Antibody Fv variants against a bacterial DNA-binding helix-turn-helix protein

The target is a bacterial DNA-binding helix-turn-helix protein.

Target sequence: MEKEKDINRIKVVLVEKKRTNKWLAEQLGKDPATVSKWCTNTSQPGLETLLEIARVLDVDIKELLNSTRDDVQLVRIQKQ

Starting Fv, numbered sequentially along each chain: VH: QVQLQESGPGLVKPSQTLSLTCSFSGFSLSTDDFYVGWIRQPSGKGLEWLAYIISDGTTGYNPSLKSRLTISKDTSKNQVSLKITSVTAADTAVYFCARVEIMGFLYWGQGTLVTVSS VL: DIQMTQSTSSLSASVGDRVTITCRASQRINKLLAWYQQKPGKAVKLLIYYANTLRSGVPSRFSGSGSGTDYTLTISSLQQEDFATYFCQQSESSPWTFGQGTKLEIK

Structure prediction before any mutation:
């Protein structure tokens, strides 16, 4: 239950890009508290805001979301 | 629609404090997220970023002017203010307030000219 | 502080011309670059953000490009209303700094 609560990977990508919550908030004109709630998955940005976050962080929008699929093992088996 | 309007004294004598106010319509400082900055432009010159304030009260200042600048908000009046102490002729400029959206200053006031002269 | 340089302060062109305005950052700014248009007596207008994204309502003759430290604004077919001063501005780090401006004048 608690393991499936995380929807977005915004904090993960921020850490990988060596950017702070405050920096992202500045780019978007938002409160740092709003960004912090996204980073803890306490709340989610709307889809248009998620697109803007992907642009700011220079990543594919898909990198900002956790996968809902477990098909990596199946693909490897089938190739054999 | 979102509109910003600067208000200032027009003329200020050297060594005095310059006070500027930005009034907003089309959004509320008490309920909306915001990032508001002040920018100035001396005659025939470029734009110089001065200060910002965000909705949680966090502020930032241009380091070259930091000791003379104070930015503040009054959410009940829907206003942001900038004070510049100990002004000189070098502070003569058009002063703009602007609001950040989407990685840039999307909404600007029309600017207010401030002349520092004896 | 990241310094933004627009090497051309003034540029003359005719209606219908293709115009390119350049902007260079003193360090990499990761496409966090905006372009603004300023006309006397009018509010400053955001044209482009994130180096190449047009603000809604901006004519398609405007385009932006660049990466790293070097960025350009292009007007593909200059119109009478495009004679103005154009500024770039970086948002990579505070303070957010502007270029000196390029004034586009009628030839």
């Amino acid at each position: 239950m608690e393991k499936e609560k995380d929807i977005n990977r915004i904090k993960v990508v921020l850490v990988e890009k060596k950017r702070t919550n405050k920096w992202l908030a500045e780019q978007l004109g938002k409160d740092p508290a709003t960004v912090s709630k996204w980073c803890t998955n306490t709340s989610q940005p709307g889809l248009e805001t998620l697109l803007e976050i992907a642009r700011v962080l220079d990543v594919d929008i898909k990198e900002l979301l956790n996968s809902t699929r477990d098909d990596v093992q199946l693909v490897r088996i089938q190739k054999q | 629609q979102v509109q910003l309007q600067e208000s200032g004294p027009g003329l200020v004598k050297p060594s005095q404090t310059l006070s500027l106010t930005c009034s907003f319509s089309g959004f509320s400082l008490s309920t909306d997220d915001f990032y508001v900055g002040w920018i100035r432009q001396p005659s025939g010159k470029g734009l110089e970023w001065l200060a910002y304030i965000i909705s949680d009260g966090t502020t930032g200042y241009n380091p070259s002017l930091k000791s003379r600048l104070t930015i503040s908000k009054d959410t009940s009046k829907n206003q942001v203010s900038l004070k510049i102490t100990s002004v000189t002729a070098a502070d003569t400029a058009v002063y703009f307030c602007a609001r950040v959206e989407i990685m840039g200053f999307l909404y600007w006031g029309q600017g207010t000219l401030v002349t520092v002269s004896s | 502080d990241i310094q933004m340089t627009q090497s051309t302060s003034s540029l003359s062109a005719s209606v219908g011309d293709r115009v390119t305005i350049t902007c260079r950052a003193s360090q990499r700014i990761n496409k966090l670059l905006a372009w603004y248009q300023q006309k006397p007596g009018k509010a400053v207008k955001l044209l482009i953000y994130y180096a190449n994204t047009l603000r809604s309502g901006v004519p398609s003759r405007f385009s932006g490009s660049g990466s790293g430290t070097d960025y350009t604004l292009t007007i593909s077919s200059l119109q009478q209303e495009d004679f103005a001063t154009y500024f770039c501005q970086q948002s990579e780090s505070s303070p957010w700094t502007f270029g000196q401006g390029t004034k586009l004048e009628i030839k």

All structures and effects on binding described here are computed, not measured.

1. Mutating heavy-chain valine 100 to leucine and light-chain tryptophan 96 to phenylalanine ranks worse than the starting design, which remains the parent. Val100 rests against target Gly29 and Trp96 against target Glu26. The variant cannot be placed reliably, so its contacts are unknown, and neither mutation can be blamed alone.

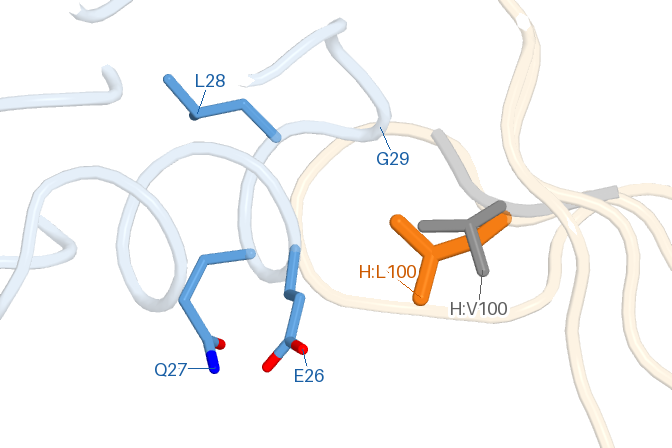
Heavy-chain valine 100 (old, gray) to leucine (new, orange), with target Glu26, Gln27, Leu28 and Gly29 in blue. Dashes in these pictures mark polar contacts in a single prediction; the description keeps to bonds found in a majority of the models.

2. Heavy-chain isoleucine 54 to phenylalanine is expected to enhance affinity greatly, and this variant becomes the parent. In CDR-H2, isoleucine reaches only target Pro32, whereas the ring also covers Ala25, Glu26 and Lys30. Its broad face probably suits the nonpolar atoms where the target's helix meets a loop. Heavy-chain Tyr52 and Ser55 gain hydrogen bonds to target Lys22 and Asp31, respectively, while light-chain Tyr50 loses its bond to target Asp58.

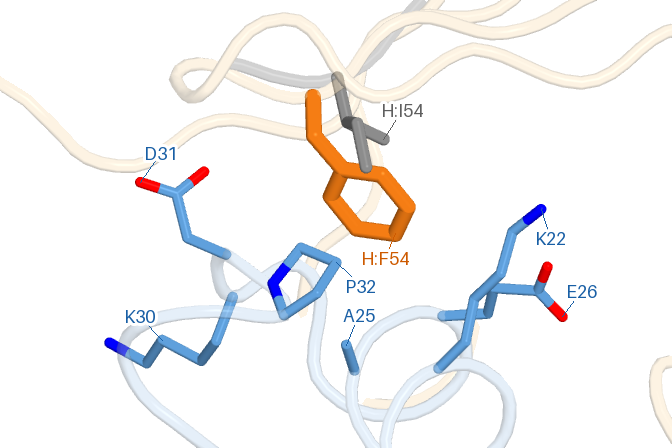
Heavy-chain isoleucine 54 to phenylalanine, with target Ala25, Glu26, Lys30 and Pro32.

3. With light-chain leucine 32 to isoleucine, the ranking hardly moves and the parent stays. Either isomer lies against target Trp23 from CDR-L1, so shifting the branch seems to add nothing, although some heavy-chain contacts lapse.

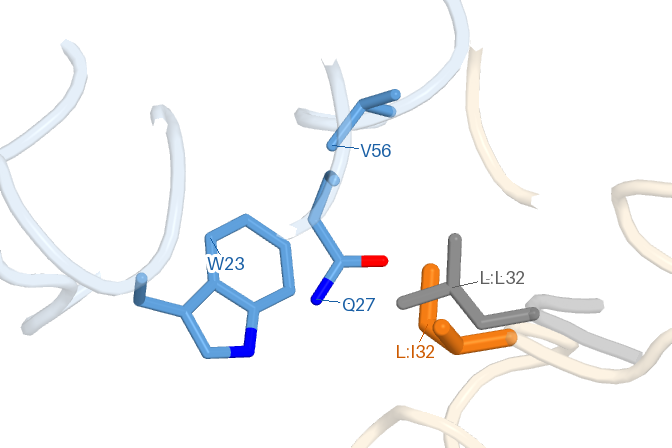
Light-chain leucine 32 to isoleucine, with target Trp23, Gln27 and Val56.

4. Light-chain tyrosine 50 to glutamate ranks far worse and is dropped. The CDR-L2 tyrosine leans on target Arg55 and hydrogen-bonds to its backbone, while the variant has no dependable bound structure. Losing the ring, or bringing a negative charge near target Glu52 and Asp58, may outweigh any attraction to the arginine.

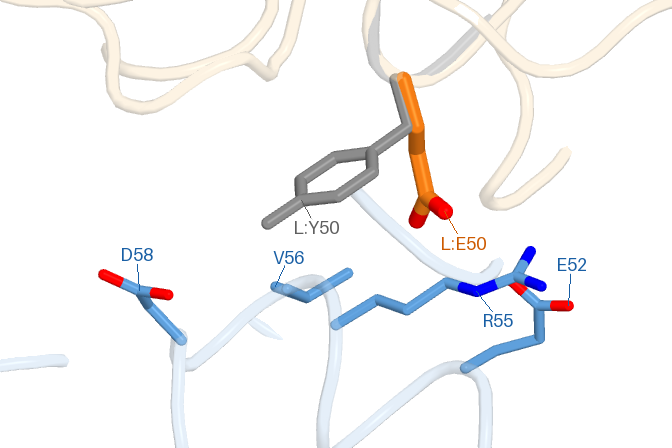
Light-chain tyrosine 50 to glutamate, overlaid on the parent's pose, with target Glu52, Arg55, Val56 and Asp58.

5. Changing light-chain leucine 32 to phenylalanine is expected to enhance affinity, giving a new parent. The ring keeps the contact with target Trp23 and extends to Gln27, plausibly covering this helix face more fully. The gain comes even though light-chain Tyr50 lets go of target Arg55 and heavy-chain Tyr52 loses its hydrogen bond to target Glu26.

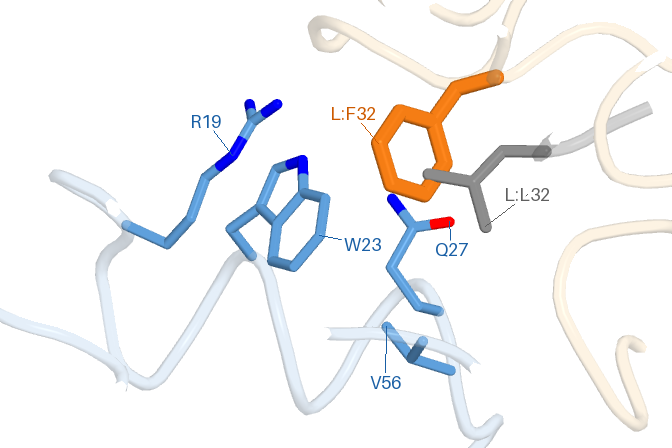
Light-chain leucine 32 to phenylalanine, with target Arg19, Trp23, Gln27 and Val56.

6. Heavy-chain tyrosine 35 to leucine, paired with light-chain phenylalanine 32 to leucine, ranks worse, so the parent stands. Each leucine keeps its predecessor's target partners: Glu26 and Gly29 for position 35 in CDR-H1, Trp23 and Gln27 for position 32. Giving up the light-chain ring is a plausible cost in view of variant 5, but this pair does not separate the effects.

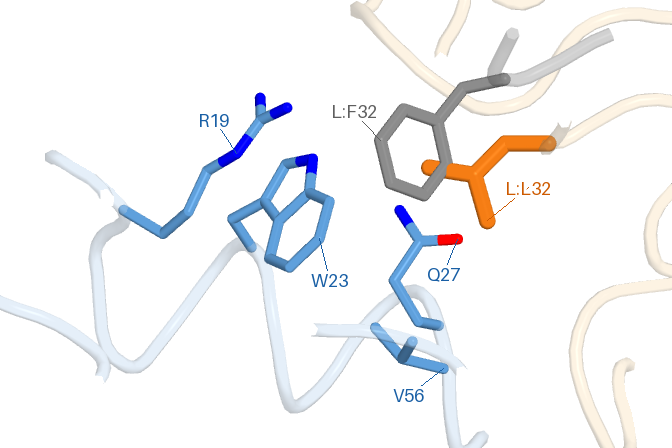
Light-chain phenylalanine 32 to leucine, with target Arg19, Trp23, Gln27 and Val56.

7. Reverting heavy-chain phenylalanine 54 to isoleucine is expected to reduce affinity sharply, and phenylalanine stays. Contact shrinks to target Pro32 alone, and neighbouring heavy-chain residues lose hydrogen bonds to target Lys22, Asp31 and Ala33. This mirrors variant 2 and suggests that the ring helps seat the whole loop.

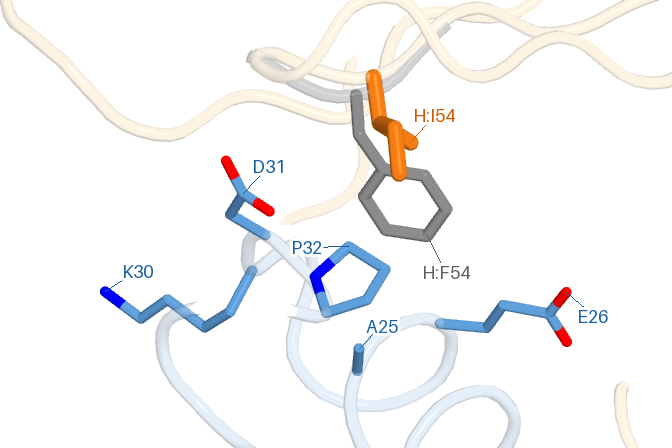
Heavy-chain phenylalanine 54 to isoleucine, with target Ala25, Glu26, Lys30 and Pro32.

8. Light-chain lysine 31 to asparagine leaves predicted affinity about the same and is not kept. Although next to light-chain Phe32, neither residue makes lasting contact with the target.

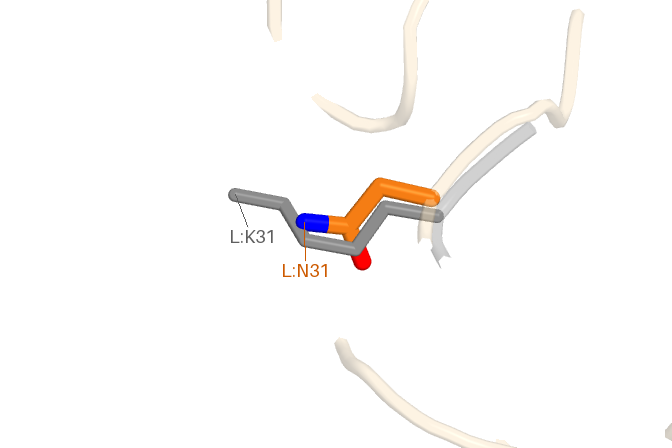
Light-chain lysine 31 to asparagine, with no target residue near enough to draw.

9. The variant with heavy-chain tyrosine 35 to serine ranks worse and is set aside. Serine still meets target Gly29 but no longer Glu26, probably because it is too short. Heavy-chain Tyr52 shifts its hydrogen bond from target Lys22 to Glu26, apparently without making up for the lost packing.

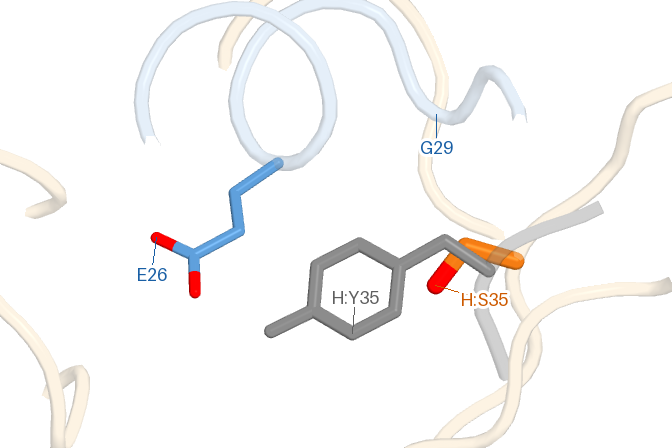
Heavy-chain tyrosine 35 to serine, with target Glu26 and Gly29.

10. Heavy-chain glutamate 101 to arginine ranks level with the parent, which is retained. The CDR-H3 glutamate only grazes target Gln27, whereas arginine forms a salt bridge with target Glu52 and a hydrogen bond to the Leu28 backbone. It also approaches target Lys30, so repulsion and the cost of shedding water may cancel those gains.

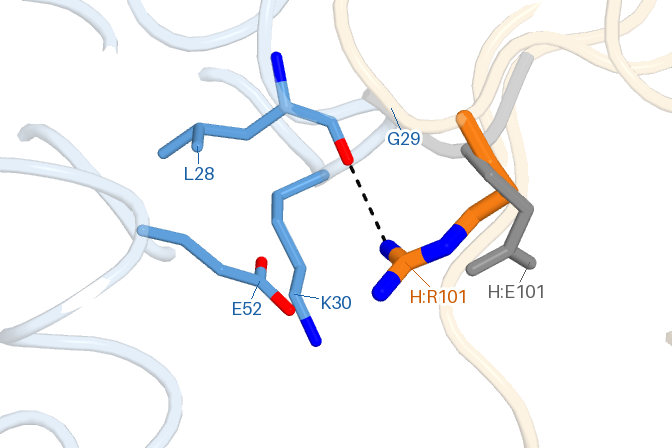
Heavy-chain glutamate 101 to arginine, with target Leu28, Gly29, Lys30 and Glu52.

11. Combining heavy-chain glutamate 101 to glutamine with light-chain lysine 31 to asparagine makes no clear difference to the ranking, and neither is adopted. The faint touch of Glu101 on target Gln27 goes, and neither amide engages the target steadily, so these charges seem dispensable.

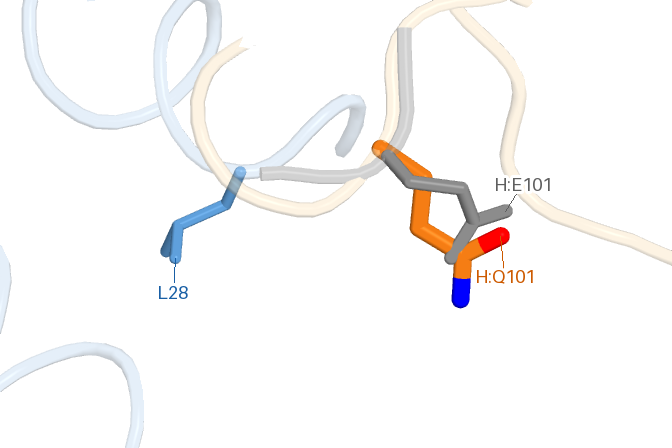
Heavy-chain glutamate 101 to glutamine, with target Leu28.

12. Heavy-chain phenylalanine 54 to glutamine is expected to reduce affinity and is rejected. Glutamine still touches target Pro32 and hydrogen-bonds to the Lys30 backbone, but gives up Ala25 and Glu26. Heavy-chain Asp56 also parts from target Ala33. A polar bond appears to be a poor trade for the ring's coverage.

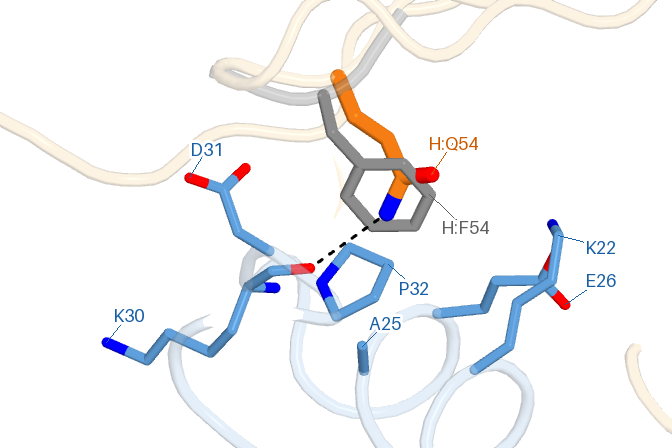
Heavy-chain phenylalanine 54 to glutamine, with target Ala25, Glu26, Lys30 and Pro32.

13. Together, heavy-chain tyrosine 35 to leucine and heavy-chain leucine 106 to histidine rank better, and both pass into the parent. Leu35 keeps tyrosine's contacts with target Glu26 and Gly29, while position 106 in CDR-H3 has no stable target contact before or after. Heavy-chain Tyr52 moves its hydrogen bond from target Lys22 to Glu26, light-chain Phe32 reaches target Val56, and heavy-chain Val100 leaves target Gly29. The Fv may sit a little differently, but neither mutation earns sole credit, especially as Leu35 also appears in the lower-ranked variant 6.

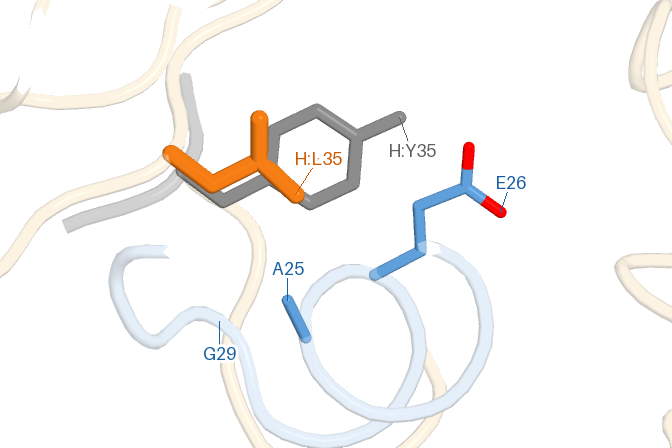
Heavy-chain tyrosine 35 to leucine, with target Ala25, Glu26 and Gly29.

14. After heavy-chain serine 55 to arginine, predicted affinity is essentially unchanged, so serine stays. The backbone hydrogen bond to target Asp31 survives, while the side-chain bond gives way to packing. No salt bridge forms despite the opposite charges.

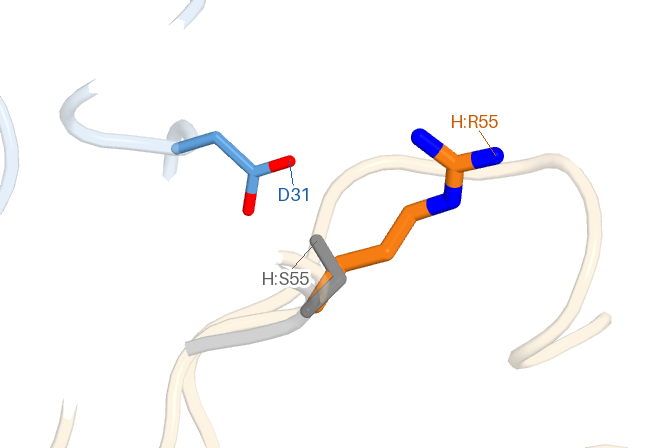
Heavy-chain serine 55 to arginine, with target Asp31.

15. Heavy-chain threonine 59 to glutamate roughly ties with the parent and is not carried forward. A backbone hydrogen bond from this CDR-H2 position to target Lys22 fades to a glancing contact, which suggests that it contributes little.

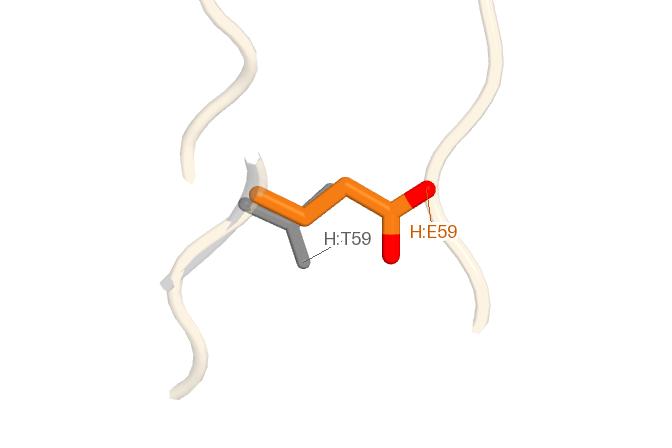
Heavy-chain threonine 59 to glutamate, with no target residue near enough to draw.

16. Heavy-chain leucine 35 to threonine plus heavy-chain isoleucine 102 to asparagine ranks far worse, leaving the parent in place. Thr35 keeps target Gly29 but loses Glu26, as serine does. In CDR-H3, Ile102 sits against target Glu52, whereas asparagine only brushes Gln27, Leu28 and Glu52. Both mutations replace hydrophobic packing with a polar group, and either or both could explain the drop.

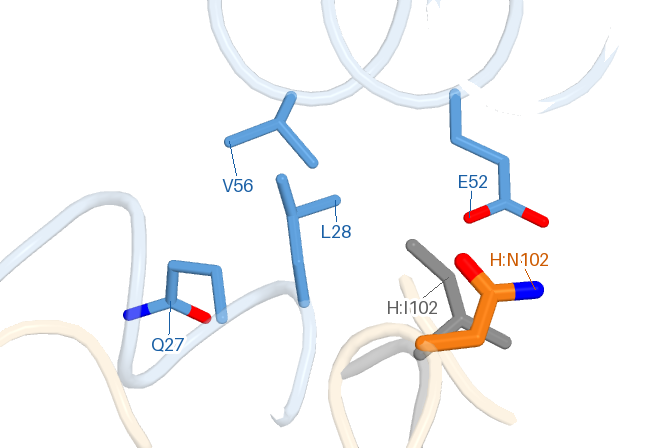
Heavy-chain isoleucine 102 to asparagine, with target Gln27, Leu28, Glu52 and Val56.

17. Switching heavy-chain aspartate 56 to arginine has little expected effect on affinity, and the parent is kept. Both residues touch target Asp31 and Ala33 and bond to Asp31 through their own backbone. Aspartate lies near the like-charged target Asp31 and arginine near target Lys37, so one repulsion may simply replace another.

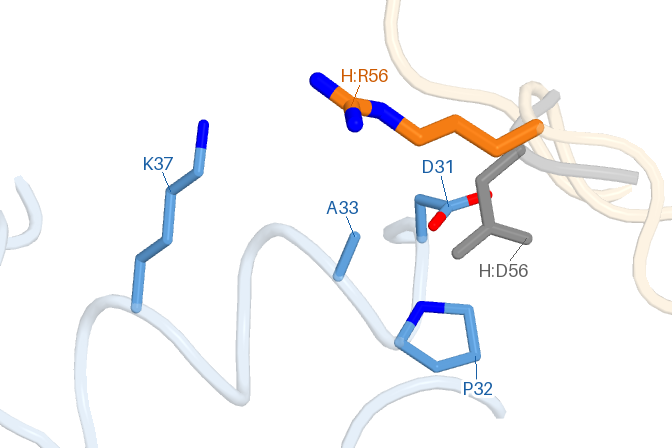
Heavy-chain aspartate 56 to arginine, with target Asp31, Pro32, Ala33 and Lys37.

The best design overall is variant 13, which ranks far better than the start and has a confidently modelled interface. It carries heavy-chain Leu35, Phe54 and His106, and light-chain Phe32.

Final Fv: VH: QVQLQESGPGLVKPSQTLSLTCSFSGFSLSTDDFLVGWIRQPSGKGLEWLAYIFSDGTTGYNPSLKSRLTISKDTSKNQVSLKITSVTAADTAVYFCARVEIMGFHYWGQGTLVTVSS VL: DIQMTQSTSSLSASVGDRVTITCRASQRINKFLAWYQQKPGKAVKLLIYYANTLRSGVPSRFSGSGSGTDYTLTISSLQQEDFATYFCQQSESSPWTFGQGTKLEIK

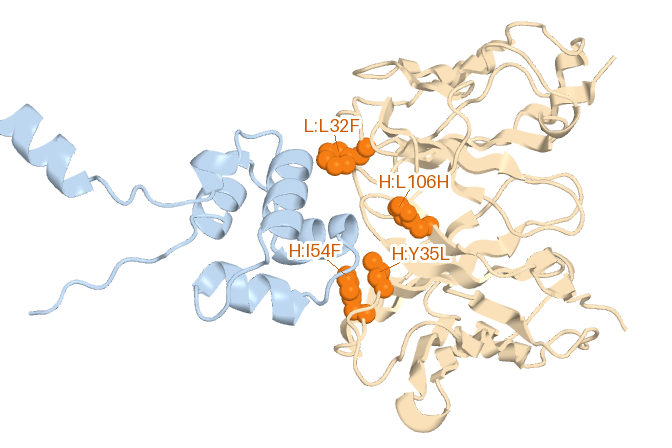
The final complex, with the target pale blue, the binder pale orange and side chains that differ from the start as orange spheres.

Against this target, the predictions favor aromatic and hydrophobic packing. The clearest preferences are phenylalanine at heavy-chain 54, across target Ala25, Glu26, Lys30 and Pro32, and phenylalanine at light-chain 32, against target Trp23 and Gln27. Heavy-chain 35 appears to need a side chain that reaches target Glu26, such as leucine or tyrosine. Isoleucine at heavy-chain 102, valine at heavy-chain 100 and tryptophan at light-chain 96 look worth keeping, though only paired mutations support this.

Around these positions, the model shows polar contacts that no variant tests directly: heavy-chain Asp33 with target Asp31 and Thr34, the heavy-chain Met103 backbone and light-chain Ser91 with target Gln27, and light-chain Glu92 with target Arg19.

The predictions disfavor isoleucine or glutamine at heavy-chain 54, small polar residues at heavy-chain 35 and glutamate at light-chain 50. The charge changes tried at heavy-chain 55, 56, 59 and 101 and light-chain 31 are tolerated but bring no expected gain, even when a new salt bridge forms.